User: The target is a carrier domain-containing protein from Actinomycetes: MINTIVDQLRQQGCGIGPDEYEADLIGAGLNSVTMVRLLSVLEEEFDVEFAVARLFREPVTVARLAAEIVSQHGRAVTLP

The starting binder is a nanobody: EVQLVESGGGLVQAGGSLRLSCVASGISVGLVAMAWYRQPPGNERDWVATIVFSTIDYADSVKGRFTVSRDNAKNTLYLQMNSLEPEDTATYYCWDYDNKIWGQGTLVTVSS

This is the structural model for those sequences.
């Protein structure tokens, strides 16, 4: 999952390393347009819906995106 | 091989506290997406909390009462449960999302 988020960031022109997974993605090179595109791709890939207004109350990071995907899967489906 | 072993469950009175441990081997708990789940008797497993690096997220039913923490030197994930209620009675599991591995679970019983 984290590798998939990083790959999508690279496709949006933002390369980040493992020591940057908690860094603000806007500060790392995304703008609002590329952020929205990234969120749309991740929503489709992982079958989740990001609450954009809530998400942007704090810096958006790889760790926060990963945690939100995991948490939404936990709320939405019973795991075996 | 990845293994997760939960411990620290038991019988506790309502309003009490317990701390659960999940000892991992074959992975580093600080480098993977981990979660706590619980399965109430006769029900499905419910998500409790997620931890990825320093990012922690909680189910609404436990927010403010439960705290997740990690000790990377001991490769252990913790769940501190405070203000326990009878509805918190369940078998608690830790979960490795990347490897799809569950622990064996630890039973928590909260009596009124």
């Amino acid at each position: 999952m984290i590798n998939t988020i990083v790959d999508q960031l690279r496709q949006q022109g933002c390369g980040i390393g493992p020591d940057e997974y908690e860094a603000d993605l806007i500060g790392a090179g995304l703008n609002s347009v590329t952020m929205v595109r990234l969120l749309s791709v991740l929503e489709e890939e992982f079958d989740v819906e990001f609450a954009v207004a809530r998400l942007f109350r704090e810096p958006v990071t790889v760790a926060r995106l990963a945690a939100e995907i995991v948490s939404q899967h936990g709320r939405a489906v019973t795991l075996p | 091989e990845v293994q997760l072993v939960e411990s620290g469950g038991g019988l506790v009175q309502a309003g009490g506290s317990l701390r659960l441990s999940c000892v991992a081997s074959g992975i580093s708990v600080g480098l993977v997406a981990m979660a706590w789940y619980r399965q109430p008797p006769g029900n499905e497993r419910d998500w409790v909390a997620t931890i990825v690096f320093s990012t922690i997220d909680y189910a609404d039913s436990v927010k403010g009462r439960f705290t997740v923490s990690r000790d990377n030197a001991k490769n252990t994930l913790y769940l501190q449960m405070n203000s326990l209620e009878p509805e918190d009675t369940a078998t608690y599991y830790c979960w490795d999302y990347d490897n799809k591995i569950w622990g064996q679970g630890t039973l928590v019983t909260v009596s009124s």

Where do they meet?

Reply: Mainly along the target's helix from Ala63 to Arg75. The nanobody's CDR2 lies against it and reaches target Ile2, Tyr21 and Glu22, while CDR3 meets target Val70 and His73. Framework residues cover the helix end and the tail beyond it.

All structures here are computed, and each substitution's effect is likewise predicted rather than measured. Numbering is sequential along each chain, with no antibody scheme, and substitutions always refer to the binder.

User: What does T50I+T55I+Y97L do in the first trial?

Reply: Predicted affinity is about the same, so the starting design remains the incumbent, the best so far. The pose changes, however. The original residues contact the helix, with binder Thr50 hydrogen-bonding to target Ser71. Their hydrophobic replacements settle on another patch, formed by target Val52, Ala53 and Phe56.

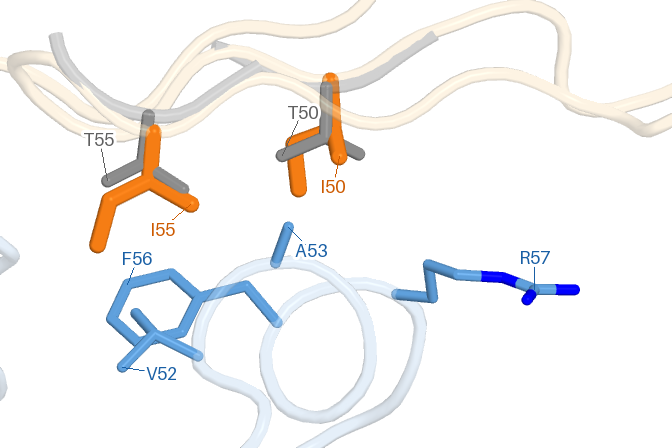
T50I+T55I near target Val52, Ala53 and Phe56, with the old binder laid onto the new pose, old side chains gray, new ones orange and target residues blue. Dashes in these pictures mark polar contacts in a single prediction; some don't hold up in repeat predictions, and the text doesn't count them.

User: What about G30R+F53L+I56T?

Reply: Predicted binding is essentially unchanged, and the incumbent stays. Binder Leu53 keeps the phenylalanine's contacts with target Tyr21, Glu22 and Ala63 but loses Ile2. Binder positions 30 and 56 have no lasting contact before or after.

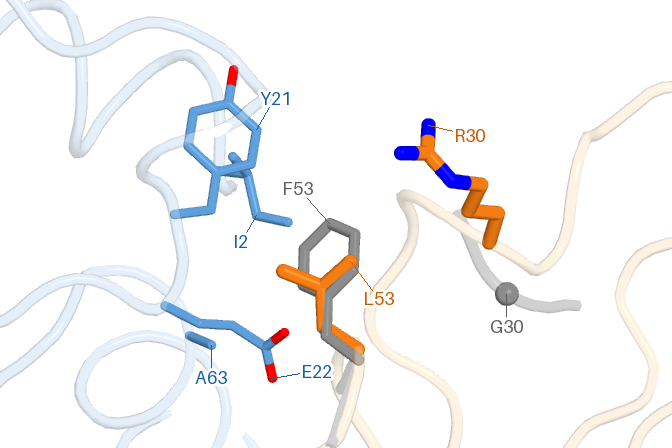
F53L+G30R, with target Ile2, Tyr21, Glu22 and Ala63.

User: And V32D+F53L?

Reply: This pair is predicted to improve binding and becomes the incumbent. Binder Leu53 again rests on target Tyr21, Glu22 and Ala63, while neither valine nor aspartate at binder position 32 steadily touches the target. The contacts don't explain the gain, and neither substitution is isolated.

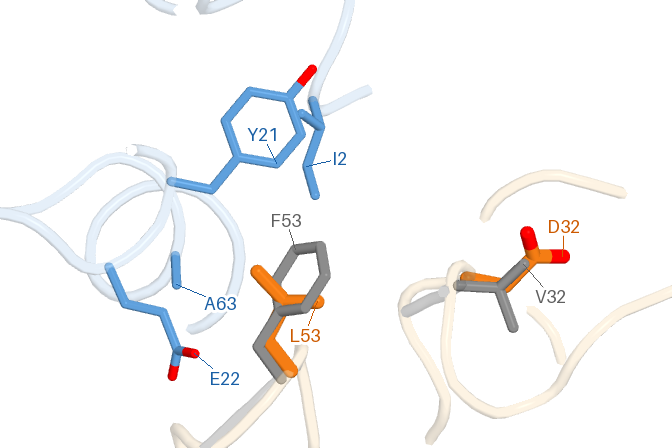
F53L+V32D, with target Ile2, Tyr21, Glu22 and Ala63.

User: How does T55V+Y97K fare?

Reply: It brings a large predicted loss and is dropped. In the incumbent, binder Thr55 lies against target Ala63, Arg64 and Ala67, and binder Tyr97 touches target Met1 and Val70 and hydrogen-bonds to His73. The variant cannot be placed reliably. Trading a broad ring for a flexible, charged chain may be costly, but the valine could contribute too.

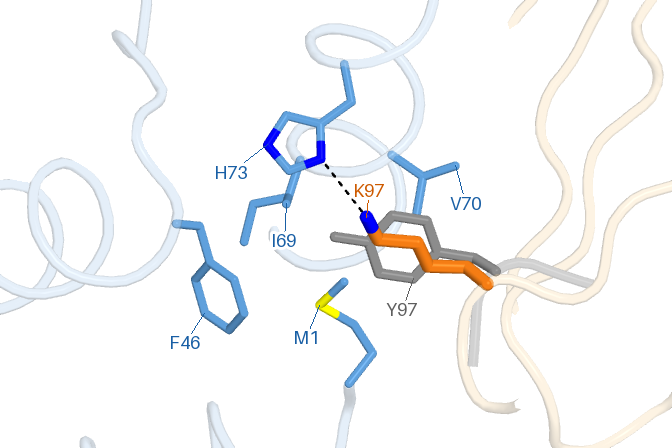
Y97K, with target Met1, Val70 and His73.

User: What happens with T50L alone?

Reply: Predicted affinity decreases sharply, so threonine stays. Binder Thr50 fits against target Ala67 and Val70 while hydrogen-bonding to Ser71. Leucine yields no dependable pose, plausibly because it is bulkier and lacks the hydroxyl.

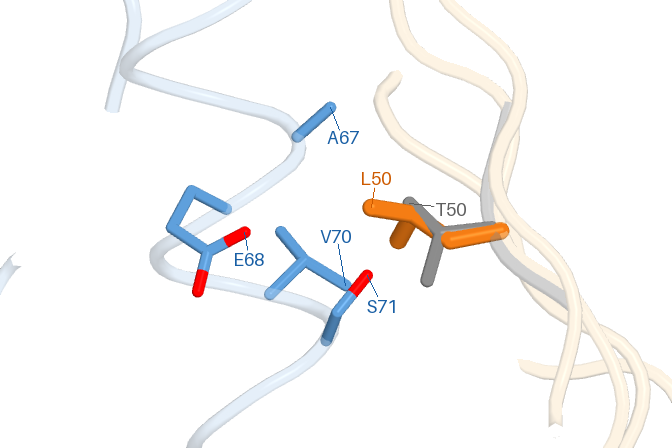
T50L laid onto the earlier design's pose, with target Ala67, Val70 and Ser71.

User: And L31E+D57G?

Reply: The pair is predicted to bind far worse and is discarded. In the incumbent, binder Leu31 grazes target Ile2, and binder Asp57 hydrogen-bonds to target Ser71 near the similarly charged Glu68. With no trustworthy pose for the variant, this trial cannot separate the two substitutions.

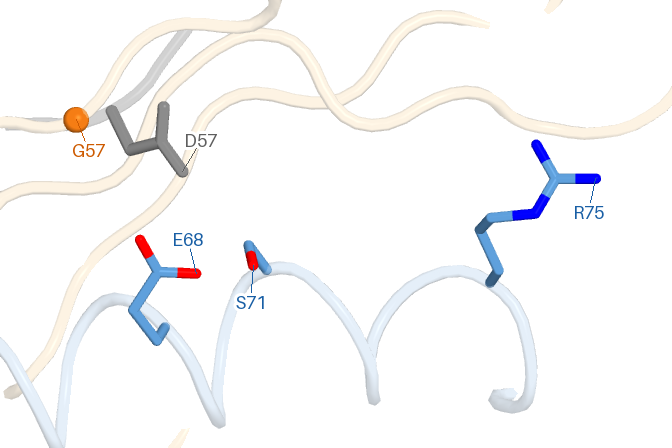
D57G, with target Glu68, Ser71 and Arg75.

User: What does V29I+T55S+I56T give?

Reply: A predicted gain, and all three carry forward. Binder Ser55 touches only target Ala63, where threonine also reaches Arg64 and Ala67, and binder positions 29 and 56 still lack steady contacts. Elsewhere, binder Leu31, Leu53 and Asp57 gain packing against target Tyr21, Ile2 and Ser71, respectively. The loops may be settling more snugly, though no single substitution can take the credit.

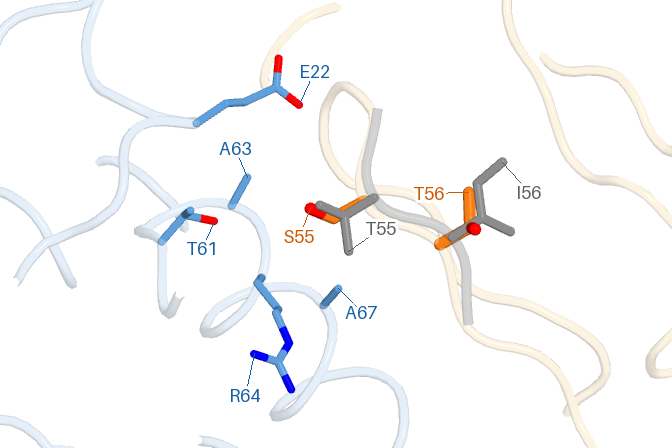
T55S+I56T, with target Ala63, Arg64 and Ala67.

User: What about D57G by itself?

Reply: Predicted affinity is higher, making this the incumbent. Binder Asp57 has a hydrogen bond to target Ser71 and a salt bridge to Arg75, but sits near negative Glu68. Glycine only brushes target Ser71, and binder Ser55 gains contact with target Arg64. Shedding the side chain may ease both crowding and repulsion. This also points to L31E in the earlier loss, although the background differs.

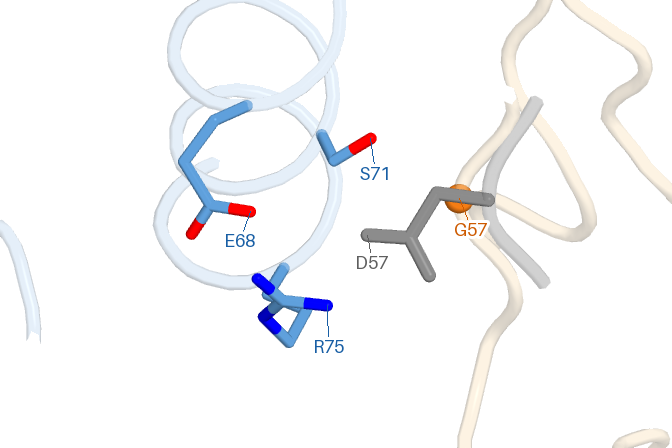
D57G, with target Glu68, Ser71 and Arg75.

User: How about L53F+G57Q+Y97N?

Reply: Together they are predicted to impair binding greatly, and none is kept. Binder Gln57 adds hydrogen bonds to target Glu68 and Ser71, but binder Phe53 loses target Ile2 and Ala63, and binder Asn97 retains only target Val70. Binder Leu31, Val52 and Asp98 also lose their contacts with target Tyr21, Ile2 and Met1, respectively. The new bonds apparently cannot offset such widespread loosening.

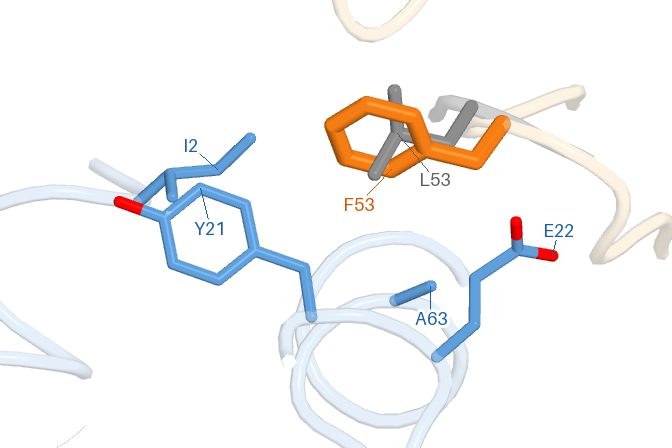
L53F, with target Ile2, Tyr21, Glu22 and Ala63.

User: And S55R?

Reply: Predicted affinity is far lower, so the incumbent stands. Binder Ser55 nestles against target Ala63 and Arg64, hydrogen-bonding to the latter's backbone. Arginine gives no reliable pose. It is probably too long here, and would bring positive charge beside target Arg64.

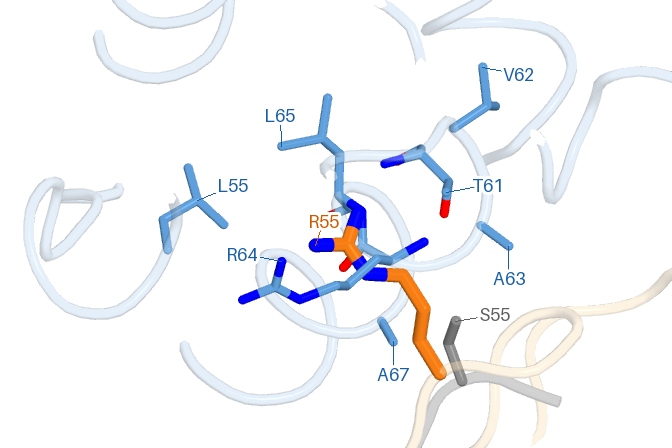
S55R laid onto the earlier design's pose, with target Ala63, Arg64 and Ala67.

User: What does Y97W do?

Reply: It is predicted to bind about equally well, and tyrosine stays. Tryptophan keeps target Met1 and Val70, reaches Phe46, and lies against His73 without the hydrogen bond. Wider packing may balance the lost bond.

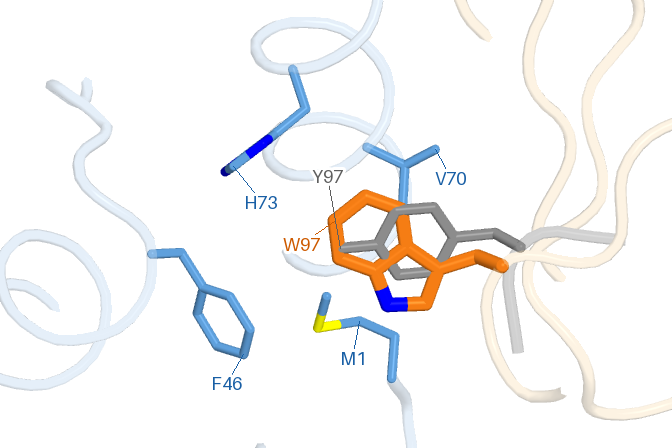
Y97W, with target Met1, Phe46, Val70 and His73.

User: And T56M?

Reply: Predicted affinity holds steady, leaving the incumbent in place. Both side chains merely skim target Ala67, which suggests this position contributes little directly.

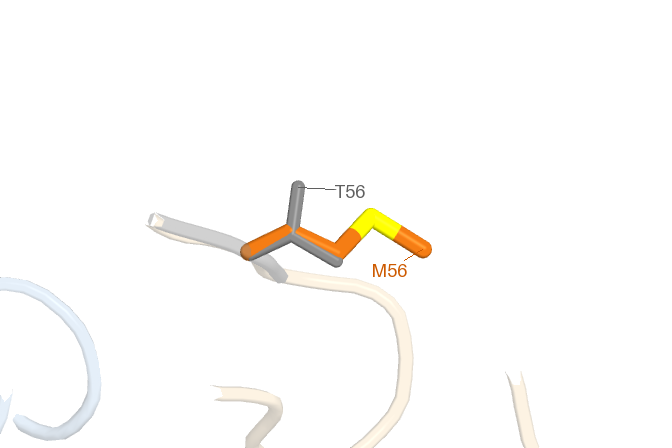
T56M, with no target residue close enough to draw.

User: What is the effect of Y97E?

Reply: A predicted loss, so it is not kept. Glutamate retains target Val70 but gives up Met1 and the hydrogen bond to His73, and binder Leu31 loses target Tyr21. Alongside the tryptophan result, this suggests that an aromatic surface matters here.

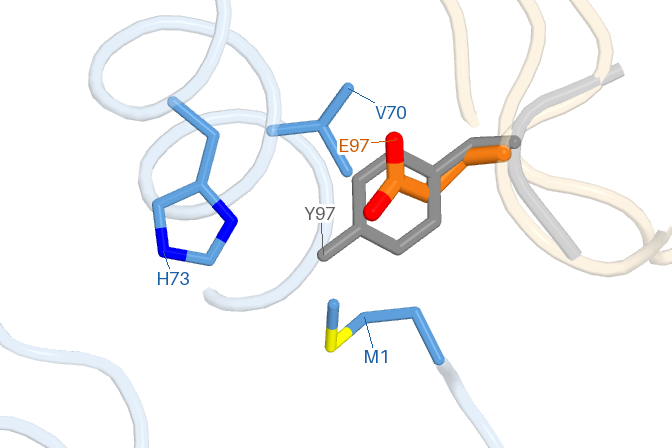
Y97E, with target Met1, Val70 and His73.

User: How does L31I fare?

Reply: There is no appreciable change in predicted binding, and leucine stays. Isoleucine, similarly sized and hydrophobic, keeps target Tyr21 and adds Ile2 without evident benefit.

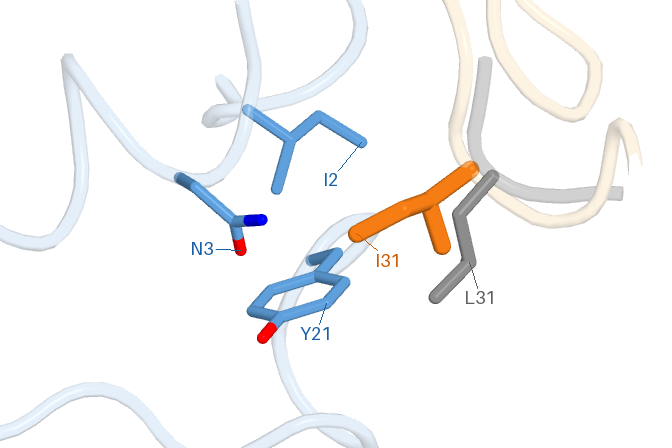
L31I, with target Ile2, Asn3 and Tyr21.

User: What about G57S?

Reply: Predicted affinity decreases, and glycine remains. Either residue makes only glancing contact with target Ser71, so contacts don't explain the difference. Since serine is neutral, glycine's advantage may involve its small size or backbone freedom, beyond any relief of repulsion.

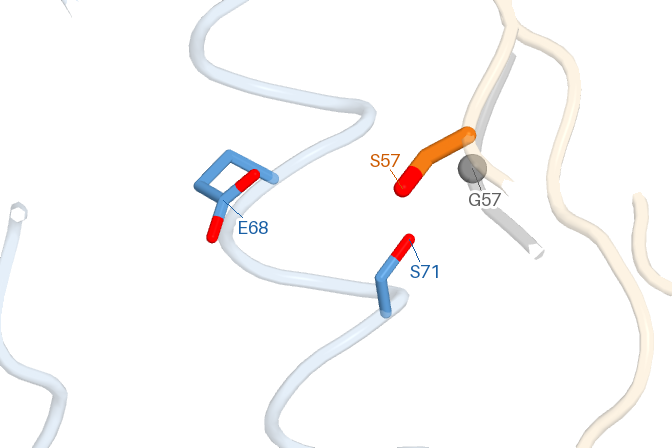
G57S, with target Glu68 and Ser71.

User: And D98F?

Reply: It is predicted to impair binding severely and is dropped. Binder Asp98 hydrogen-bonds to the backbone of target Met1. Phenylalanine's bulky, nonpolar side chain cannot do that, which may be why no convincing pose emerges.

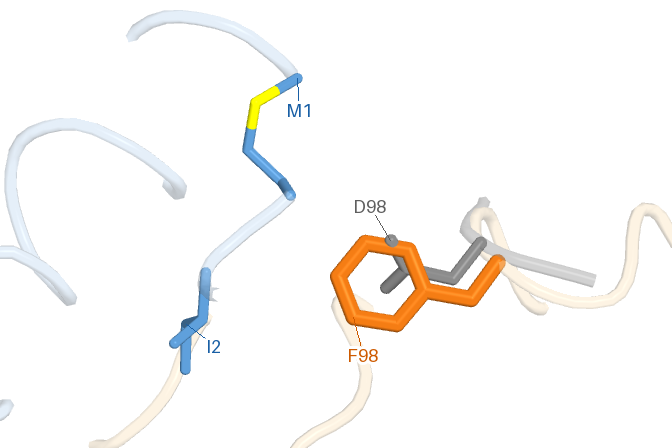
D98F laid onto the earlier design's pose, with target Met1 and Ile2.

User: What happens with T50S+V52F+S55T?

Reply: The variant is predicted to bind much worse, and the incumbent stays. Binder Val52 sits among target Ile2, Ala63, Ala66 and Ala67, flanked by the hydrogen-bonding binder Thr50 and Ser55. The variant's placement is uncertain. A ring may overfill valine's space, though the other substitutions could also disturb the fit.

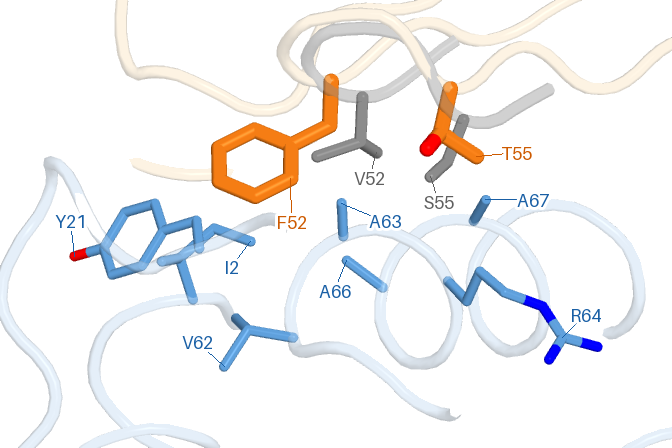
V52F+S55T, with target Ile2, Ala63, Arg64, Ala66 and Ala67.

User: And T50P+V52Y?

Reply: This is a large predicted loss, with no reliable pose, and is set aside. Proline removes the hydroxyl that bonds to target Ser71 and constrains the backbone, while tyrosine puts a ring where valine meets the target's alanines. Either could be responsible.

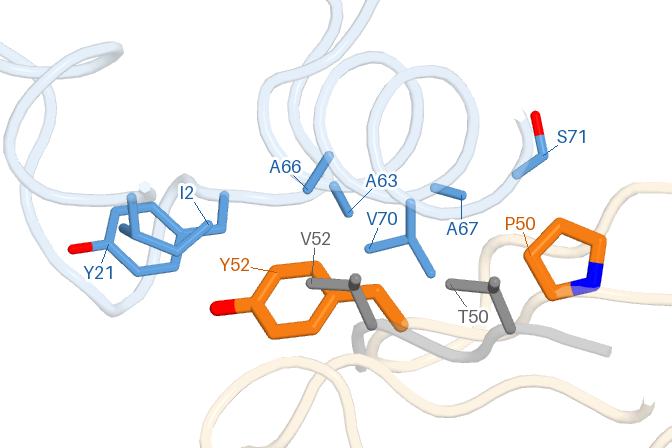
V52Y+T50P, with target Ala63, Ala66, Ala67, Val70 and Ser71.

User: Which design is best overall?

Reply: The incumbent carrying V29I+V32D+F53L+T55S+I56T+D57G, which is predicted to bind far better than the start and has a confidently modelled interface: EVQLVESGGGLVQAGGSLRLSCVASGISIGLDAMAWYRQPPGNERDWVATIVLSSTGYADSVKGRFTVSRDNAKNTLYLQMNSLEPEDTATYYCWDYDNKIWGQGTLVTVSS

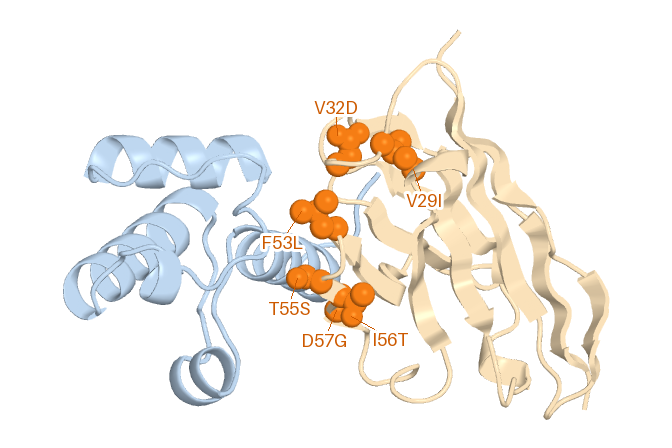
The final complex, with the target pale blue, the binder pale orange and side chains that differ from the start as orange spheres.

User: What does this target want from a binder?

Reply: The predictions favor a compact CDR2 against the target's alanine-rich helix. On the binder, that means Thr50 with its hydroxyl, a modest hydrophobic Val52, a small polar Ser55, and glycine at 57. Binder Leu53 covers target Ile2 and Tyr21, and binder Ser54 hydrogen-bonds to target Glu22. Evidence for binder positions 52 and 53 comes only from combined substitutions, and 54 is untested.

Around that core, they favor an aromatic residue at binder position 97 against target Met1, Val70 and His73, aspartate at binder position 98 for the backbone of target Met1, and leucine or isoleucine at binder position 31 beside target Tyr21. Binder position 56 accepts threonine or methionine. The binder's framework Tyr37, Glu44, Trp47 and Trp102, never varied, cover the helix end and tail.

The predictions argue against bulk at binder positions 50, 55 and 98, and probably 52. They also disfavor aspartate or even serine at 57, glutamate in place of the ring at 97 and, less certainly, negative charge at 31.